Q: How does a nanobody grip a helical surface where greasy side chains lie among charged and polar ones? The target is a bacterial four helix bundle protein.

Target sequence: MAIRSIHDLEVYRLAYSLAMKIFKCTTRFPKDEIYSLTDQIRRSSRSVAINIREGYAKRRYENVFIRHLNDAFGSAEETRGWLSFALDCGYLDKDFCAHLDQEYDQLNAKFYRLMNNWKSIDA

Starting nanobody: QLQLVESGGGLVQAGGSMRLSCAASGTFDISVMGWHRQAPGKQRELVAKISDFATYYDDSVKGRFTISRDNTKNTVYLQMNSLKVEDTAVYYCAAVLSGDPNLAYWGQGTQVTVSS

Predicted structure:
Amino acid sequence: MAIRSIHDLEVYRLAYSLAMKIFKCTTRFPKDEIYSLTDQIRRSSRSVAINIREGYAKRRYENVFIRHLNDAFGSAEETRGWLSFALDCGYLDKDFCAHLDQEYDQLNAKFYRLMNNWKSIDA
Amino acid sequence: QLQLVESGGGLVQAGGSMRLSCAASGTFDISVMGWHRQAPGKQRELVAKISDFATYYDDSVKGRFTISRDNTKNTVYLQMNSLKVEDTAVYYCAAVLSGDPNLAYWGQGTQVTVSS
């Protein structure tokens, strides 16, 4: 099997794409949020992708790569939490926010399958 | 149904090398493939596993065994070097499909016997 790059991993591409969507939609958030909600949602959304990348780099160590995937799962859930605040504060269109939330839910389902498939073979 | 066909087992002297192969029949999306072994009187134990994301080796075989997977992702290999009498076991190929994470498929096993 050829050596694969991080860019071949579907979960990484999805996480990166979602982080860029978060960056773009937050450019119009109120300036008062620059160091609060905007900062937090950008940090958490980027952390999803970065945790995948770090776990992939350390993948020969099972406990380390699983921990990073679980951290990516947690960062995706955190981002969904910030999306809820952004919606309720009136910063995001309701349909757009629901779509992003659904994409993070689907991404977390992929994390779950990846981790569970890996453990299932242990018997 | 997914069928796993193992090959490569047999008798080898301690210190020798052997390569096991396992091919999956059909065109299935296989998430993880791996090898277990069961020595006489012992419980079956995971030896190695591989996915697109990672590899894993039991501590008893690290540095001696290498798991690999072909480009189609339907064939897995186990290269076993520096074999020890303690490696004597029936080796089973296993696979988990992407769509069914709670169900592992198993081969019939191939005997590996390491003589001193």

A: It has to cover the nonpolar groups while finding partners for the polar groups it buries. Every structure and binding outcome here is computed rather than measured. At the start, the binder's CDR2 loop lies against target L9, E62, F65 and W118, while CDR1 and CDR3 meet the helical stretch from target N116 to I121. Each design is compared with the incumbent, the best so far, beginning with the starting nanobody.

Q: Binder S51 rests against target W118. Which way does S51V shift affinity?

A: Sharply downward, by prediction. The model finds no reliable bound pose. Valine branches close to the backbone, and there may be too little room for that beside the tryptophan ring.

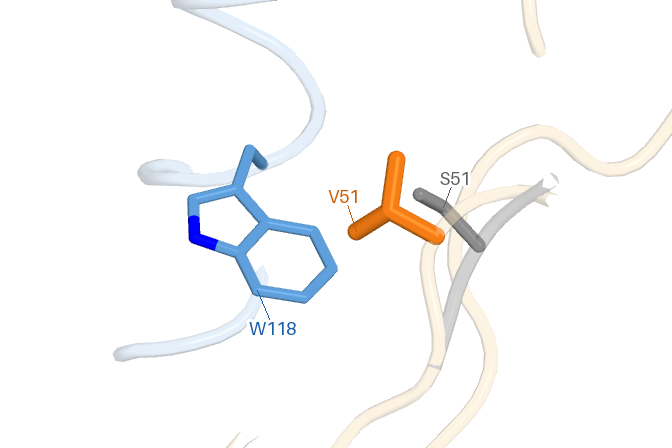
S51V is shown beside target W118, with the old side chain gray, the new one orange and the target blue. Each close-up shows one of several predicted models, with close polar atoms joined by dashes; the discussion ignores those that don't recur across predictions.

Q: Binder K49 forms salt bridges with target E62 and D122, hydrogen bonds to the W118 backbone, and lies against W118 and I121. How would you describe the impact of K49L on binding?

A: Strongly negative, the prediction says, with no convincing complex. Leucine can mimic lysine's hydrocarbon stem but not its charged tip, so it probably leaves two acids and a backbone carbonyl without their partner.

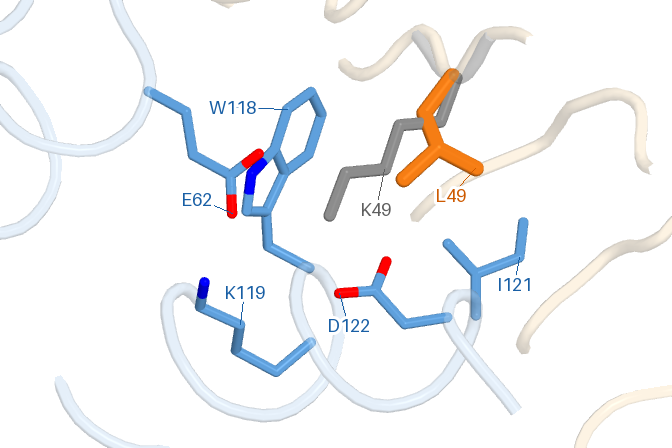
K49L is shown with target E62, W118, K119, I121 and D122.

Q: In CDR1, binder S31 touches target N117 and hydrogen bonds to it. Would S31L outcompete the incumbent?

A: No, it is predicted to lose, and its placement is uncertain. Leucine lacks serine's hydroxyl, and a larger, greasy group plausibly suits the asparagine amide less well.

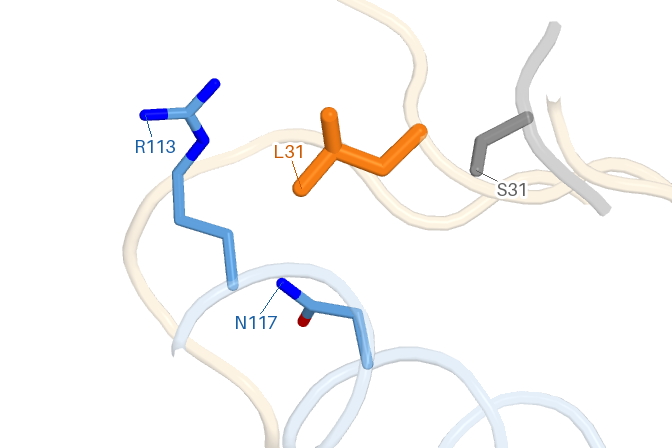
S31L is shown near target R113 and N117.

Q: In CDR3, binder P101 contacts target N116 and N117, and its backbone hydrogen bonds to S120. Where does P101L move affinity?

A: Upward; predicted affinity rises, and this design becomes the incumbent. Yet L101 has no consistent target contact, and binder A54 loses its contact with target R59. Removing proline may let the loop settle differently, but the contacts do not explain the gain.

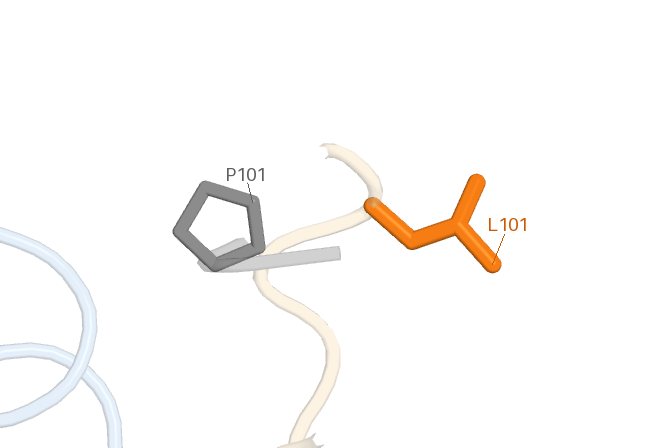
P101L is shown with no target residue near enough to be drawn.

Q: Binder I50 grazes target W118, S51 rests on that ring, and D52 now touches target I3. What impact does I50M+S51D+D52S have?

A: A very negative one in the model, which cannot place the binder with confidence. A carboxylate at the apparently cramped position 51 could be costly, though any of the three substitutions may contribute.

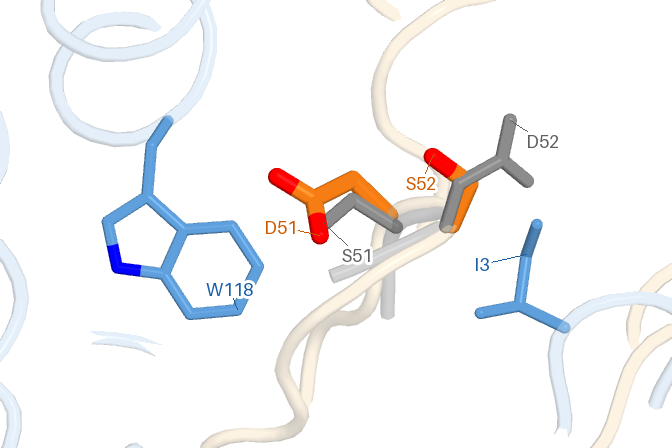
D52S and S51D are shown with target I3 and W118.

Q: S51G removes the binder side chain that leans on target W118. Would it beat the incumbent?

A: Plausibly not; they are predicted to be evenly matched, so serine stays. Glycine only brushes the ring. Set beside the valine result, this suggests that smallness matters more here than the hydroxyl.

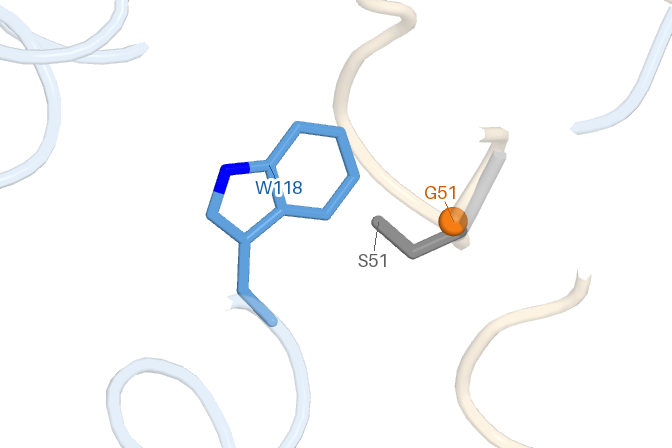
S51G is shown next to target W118.

Q: Binder K49 pairs with target E62 and D122, while binder I50 skims target W118 and A54 sits against it. Which direction does affinity take with K49F+I50W+A54E?

A: It is expected to fall steeply, and no dependable pose emerges. Losing lysine's charge may be enough, as with leucine, but the bulky tryptophan and an extra acid near an acidic patch could also hurt.

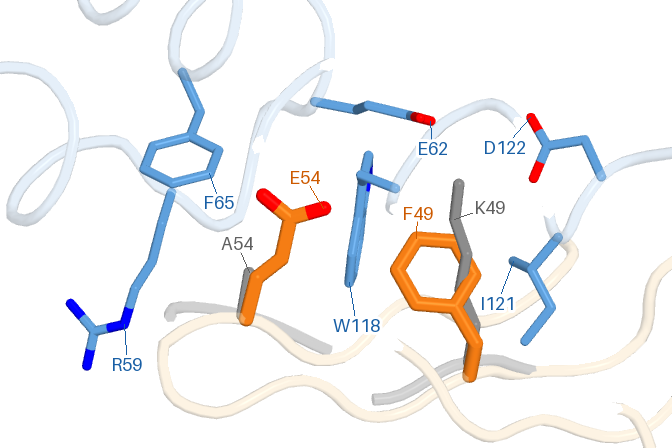
K49F and A54E are shown among target R59, E62, F65, W118, I121 and D122.

Q: K49R+A95F+N102S keeps a positive charge facing those acids. Binder A95 only grazes target I121, and binder N102 hydrogen bonds to target N116. What is the effect on binding?

A: Heavily negative, as computed, again without a trustworthy pose. Arginine may not fit where lysine does, phenylalanine may crowd its neighbours, or serine may be too short for the hydrogen bond. This design cannot separate those explanations.

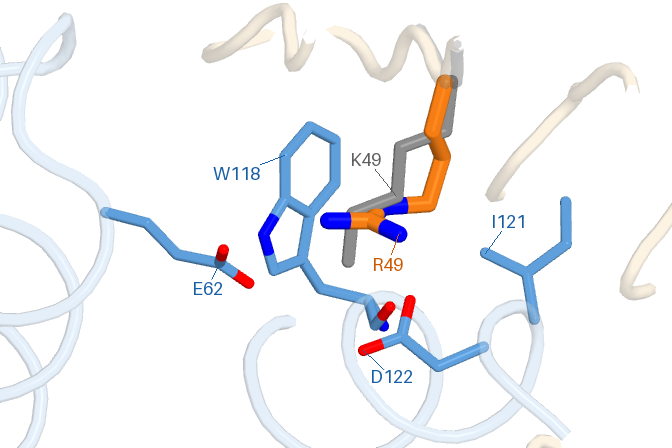
K49R is shown with target E62, W118, I121 and D122.

Q: Binder F53 nestles among target L9, V11, F65 and L114, and its backbone hydrogen bonds to R59. Would F53L win against the incumbent?

A: No, modelled binding is weaker. Leucine still reaches target L9, F65 and L114, but the V11 contact and the hydrogen bond disappear. This hydrophobic pocket seems better filled by a broad aromatic ring.

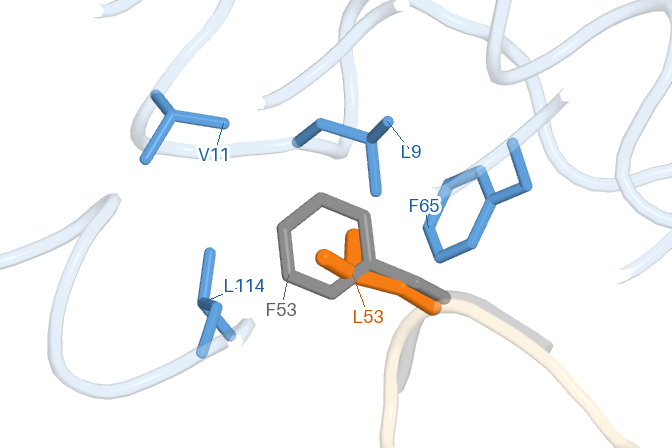
F53L is shown among target L9, V11, F65 and L114.

Q: Binder G99 makes only glancing contact with target R113 and N117. Which way does G99Y push affinity?

A: Neither way; predicted affinity is about the same, and the incumbent stands. Tyrosine lies against target R113, as binder L101 now does, and the backbone of binder S98 hydrogen bonds to target N117. The cost of ordering a loop and a flexible arginine may offset these additions.

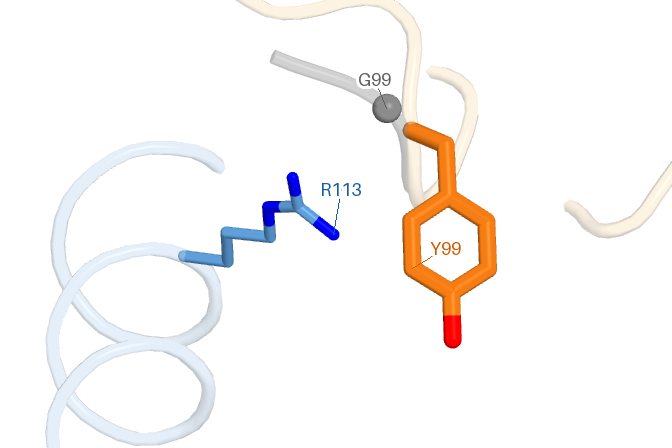
G99Y is shown beside target R113.

Q: Binder T55 scarcely reaches target W118. How would you rate the impact of T55I?

A: Negligible in the prediction, so it is not kept. Isoleucine only skims target R59 and W118, probably burying little surface. Elsewhere, binder N71 gains a hydrogen bond to the backbone of target M1, while binder N102 loses its bond to target N116.

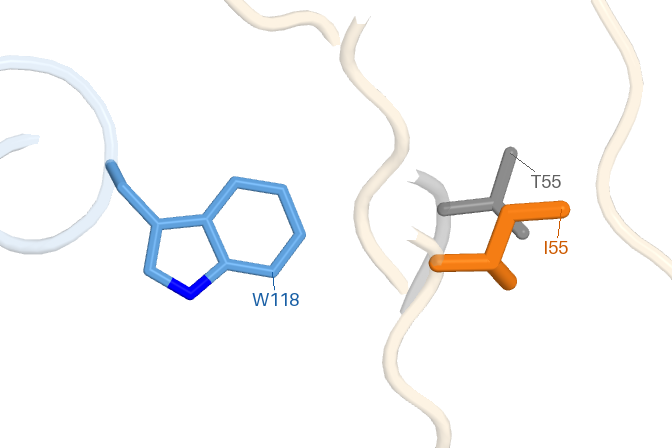
T55I is shown near target W118.

Q: Binder S51 contacts target W118, binder G99 brushes target R113 and N117, and binder A104 brushes target S120. Would S51G+G99Y+A104V outcompete the incumbent?

A: Yes, it is predicted to, and all three substitutions join P101L in the new incumbent. G51 grazes target W118, Y99 rests on target R113, and V104 lightly meets target S120, I121 and A123. Binder F53 gains target I52, binder A54 regains target R59, and the S98 backbone bonds to target N117. Since S51G and G99Y are each neutral alone, the gain could come from valine or from the combination.

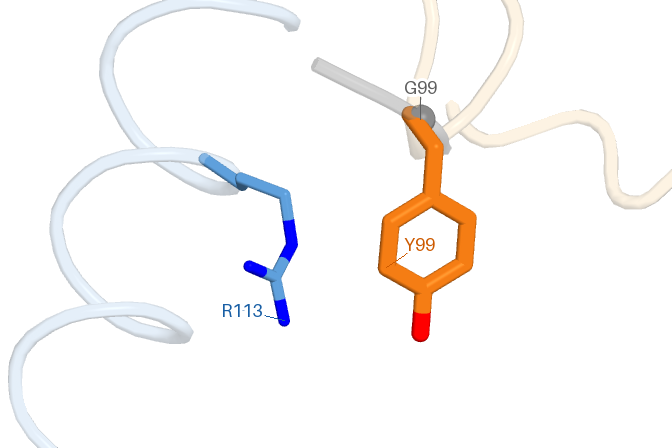
G99Y is shown with target R113.

Q: Binder T55 still sits at the fringe of target W118. In which direction does T55L send affinity?

A: Downward, according to the model. Leucine makes only faint contact with target R59 and W118, and binder F53 loses target I52. Threonine and isoleucine both branch at the beta carbon, unlike leucine, so that shape may help hold the loop in position.

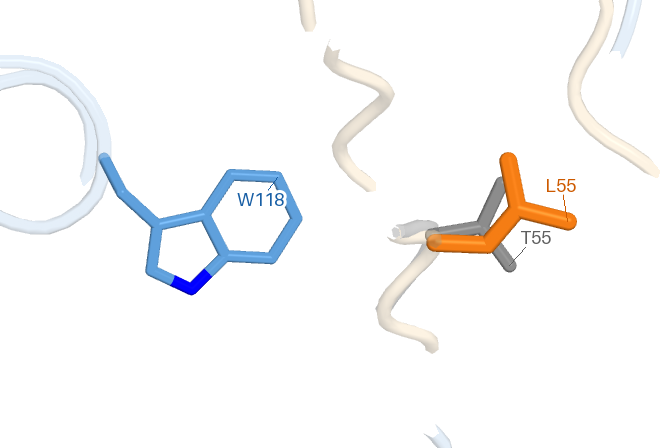
T55L is shown near target W118.

Q: Binder F53 now contacts target L9, I52, G55, Y56, F65 and L69. What does F53V do to binding?

A: The predicted effect is negative. Valine touches target L9, Y56, R59 and F65 but misses I52 and L69. Binder K49 also loses its salt bridge to target E62, and binder A54 and V96 lose target R59 and S120, respectively. A short side chain may underfill the pocket and shift the whole binder.

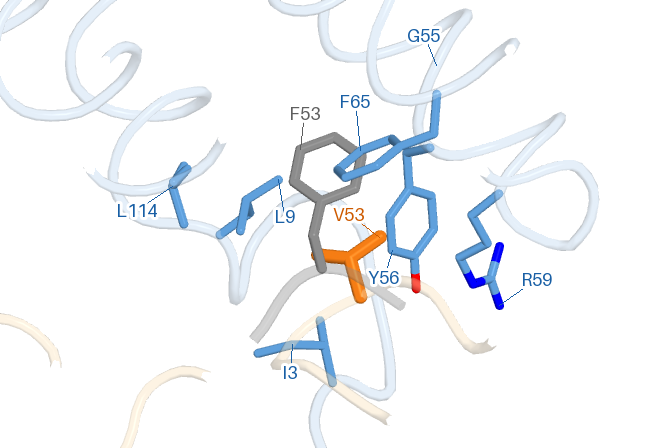
F53V is shown with target residues including L9, Y56, R59 and F65.

Q: The binder's own Y56 lies against target W118. Would Y56K displace the incumbent?

A: Yes, it is expected to bind better, and it is carried forward. Lysine keeps the contact with target W118, lies along E62 and forms a salt bridge with it. Binder L101 also picks up target R113. The lysine stem probably stands in for the ring while its tip adds a complementary charge.

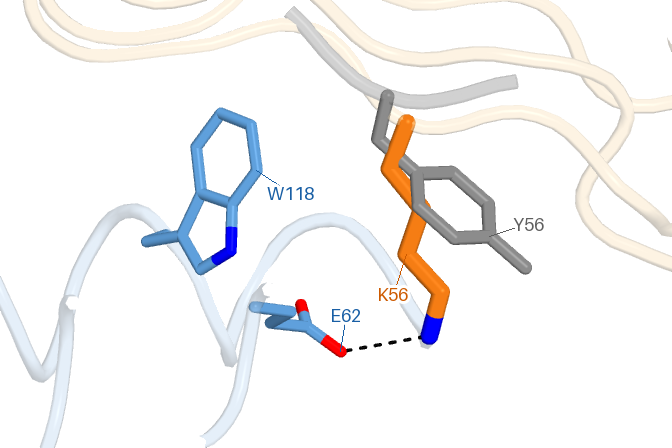
Binder Y56K is shown with target E62 and W118.

Q: Binder G51 skims target W118, binder A54 contacts target R59, F65 and W118, and binder L101 now meets target Y112, R113 and N116. How does G51A+A54G+L101P affect binding?

A: Very negatively, by prediction. A51 presses on target W118, while G54 hardly reaches it. P101 recovers its original contacts, and V104 settles against target S120. Binder F53 gains target W118 but loses V11, I52 and Y56, which suggests a ring drawn partly out of its pocket. Restoring proline undoes an earlier gain, but the blame cannot be assigned to one substitution.

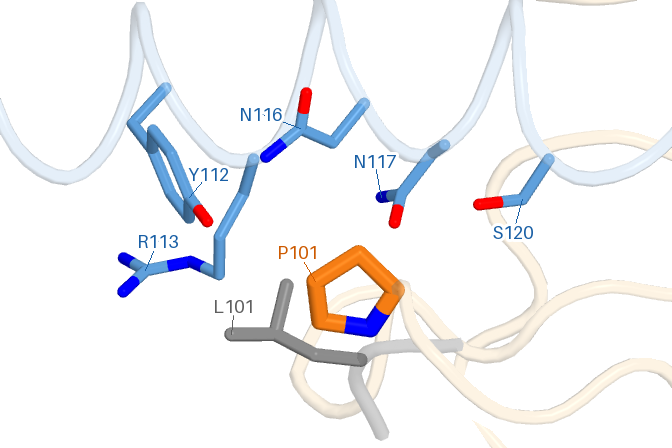
L101P is shown with target Y112, R113, N116, N117 and S120.

Q: In the incumbent, F53 is surrounded by target L9, V11, I52, Y56, F65, L69 and L114, with its backbone bonded to R59. Where does F53N take affinity?

A: Far downward in the computation, with no credible pose. A small polar amide probably leaves the pocket underfilled and sheds water without finding replacement partners.

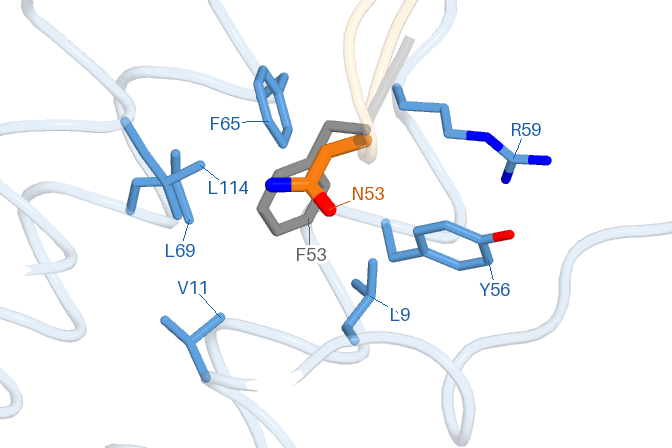
F53N is shown among target L9, V11, Y56, R59, F65, L69 and L114.

Q: Binder D52 grazes target L9, binder K56 pairs with target E62 and touches W118, and binder V96 rests on target N117, S120 and I121. Would D52Y+K56Y+V96W outcompete the incumbent?

A: No, it is predicted to lose badly, and its bound arrangement is unresolved. K56Y removes a favorable charge, and two more large rings may crowd the interface, though their separate effects are unknown.

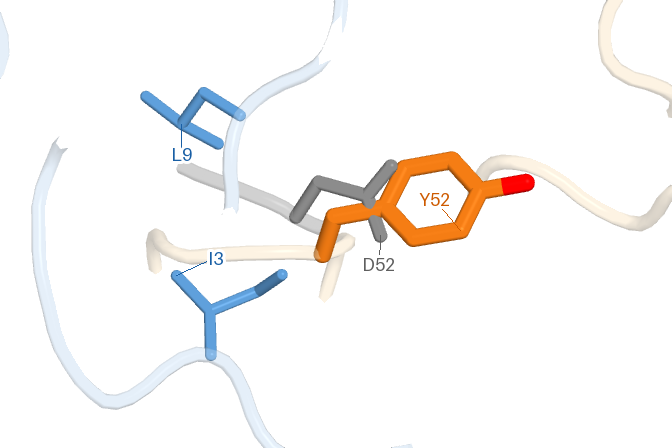
D52Y is shown near target I3 and L9.

Q: Which design ranks highest overall?

A: The one carrying S51G+Y56K+G99Y+P101L+A104V. It is predicted to bind far better than the start, with moderate confidence in its modelled interface.

Its sequence is: QLQLVESGGGLVQAGGSMRLSCAASGTFDISVMGWHRQAPGKQRELVAKIGDFATKYDDSVKGRFTISRDNTKNTVYLQMNSLKVEDTAVYYCAAVLSYDLNLVYWGQGTQVTVSS

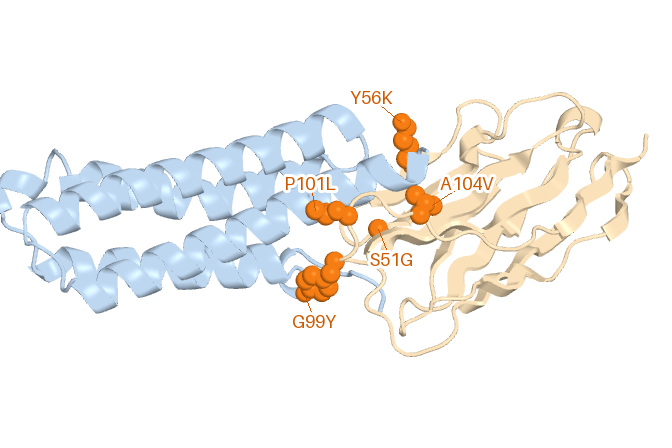
The whole complex is shown with the target pale blue, the binder pale orange and the side chains that differ from the start as orange spheres.

Q: What does this target want from a binder?

A: The predictions favor a hydrophobic anchor flanked by positive charge in CDR2. At binder position 53, phenylalanine suits the pocket around target L9, F65 and L114 better than leucine or valine, and much better than asparagine. Lysines at 49 and 56 lay their stems against target W118 and pair with E62, with K49 also reaching target D122. Position 51 is best kept as small as serine or glycine, and position 55 accepts threonine or isoleucine more readily than leucine.

Along the helix bearing target N117 and I121, the models favor serine over leucine at binder position 31, while binder V32, A94 and V96 supply compact nonpolar contacts. In CDR3 they prefer leucine to proline at 101, whereas Y99 and V104 show a benefit only as part of a combination. They argue against removing the charge at 49, crowding target W118 from position 51, or making the anchor at 53 smaller or polar.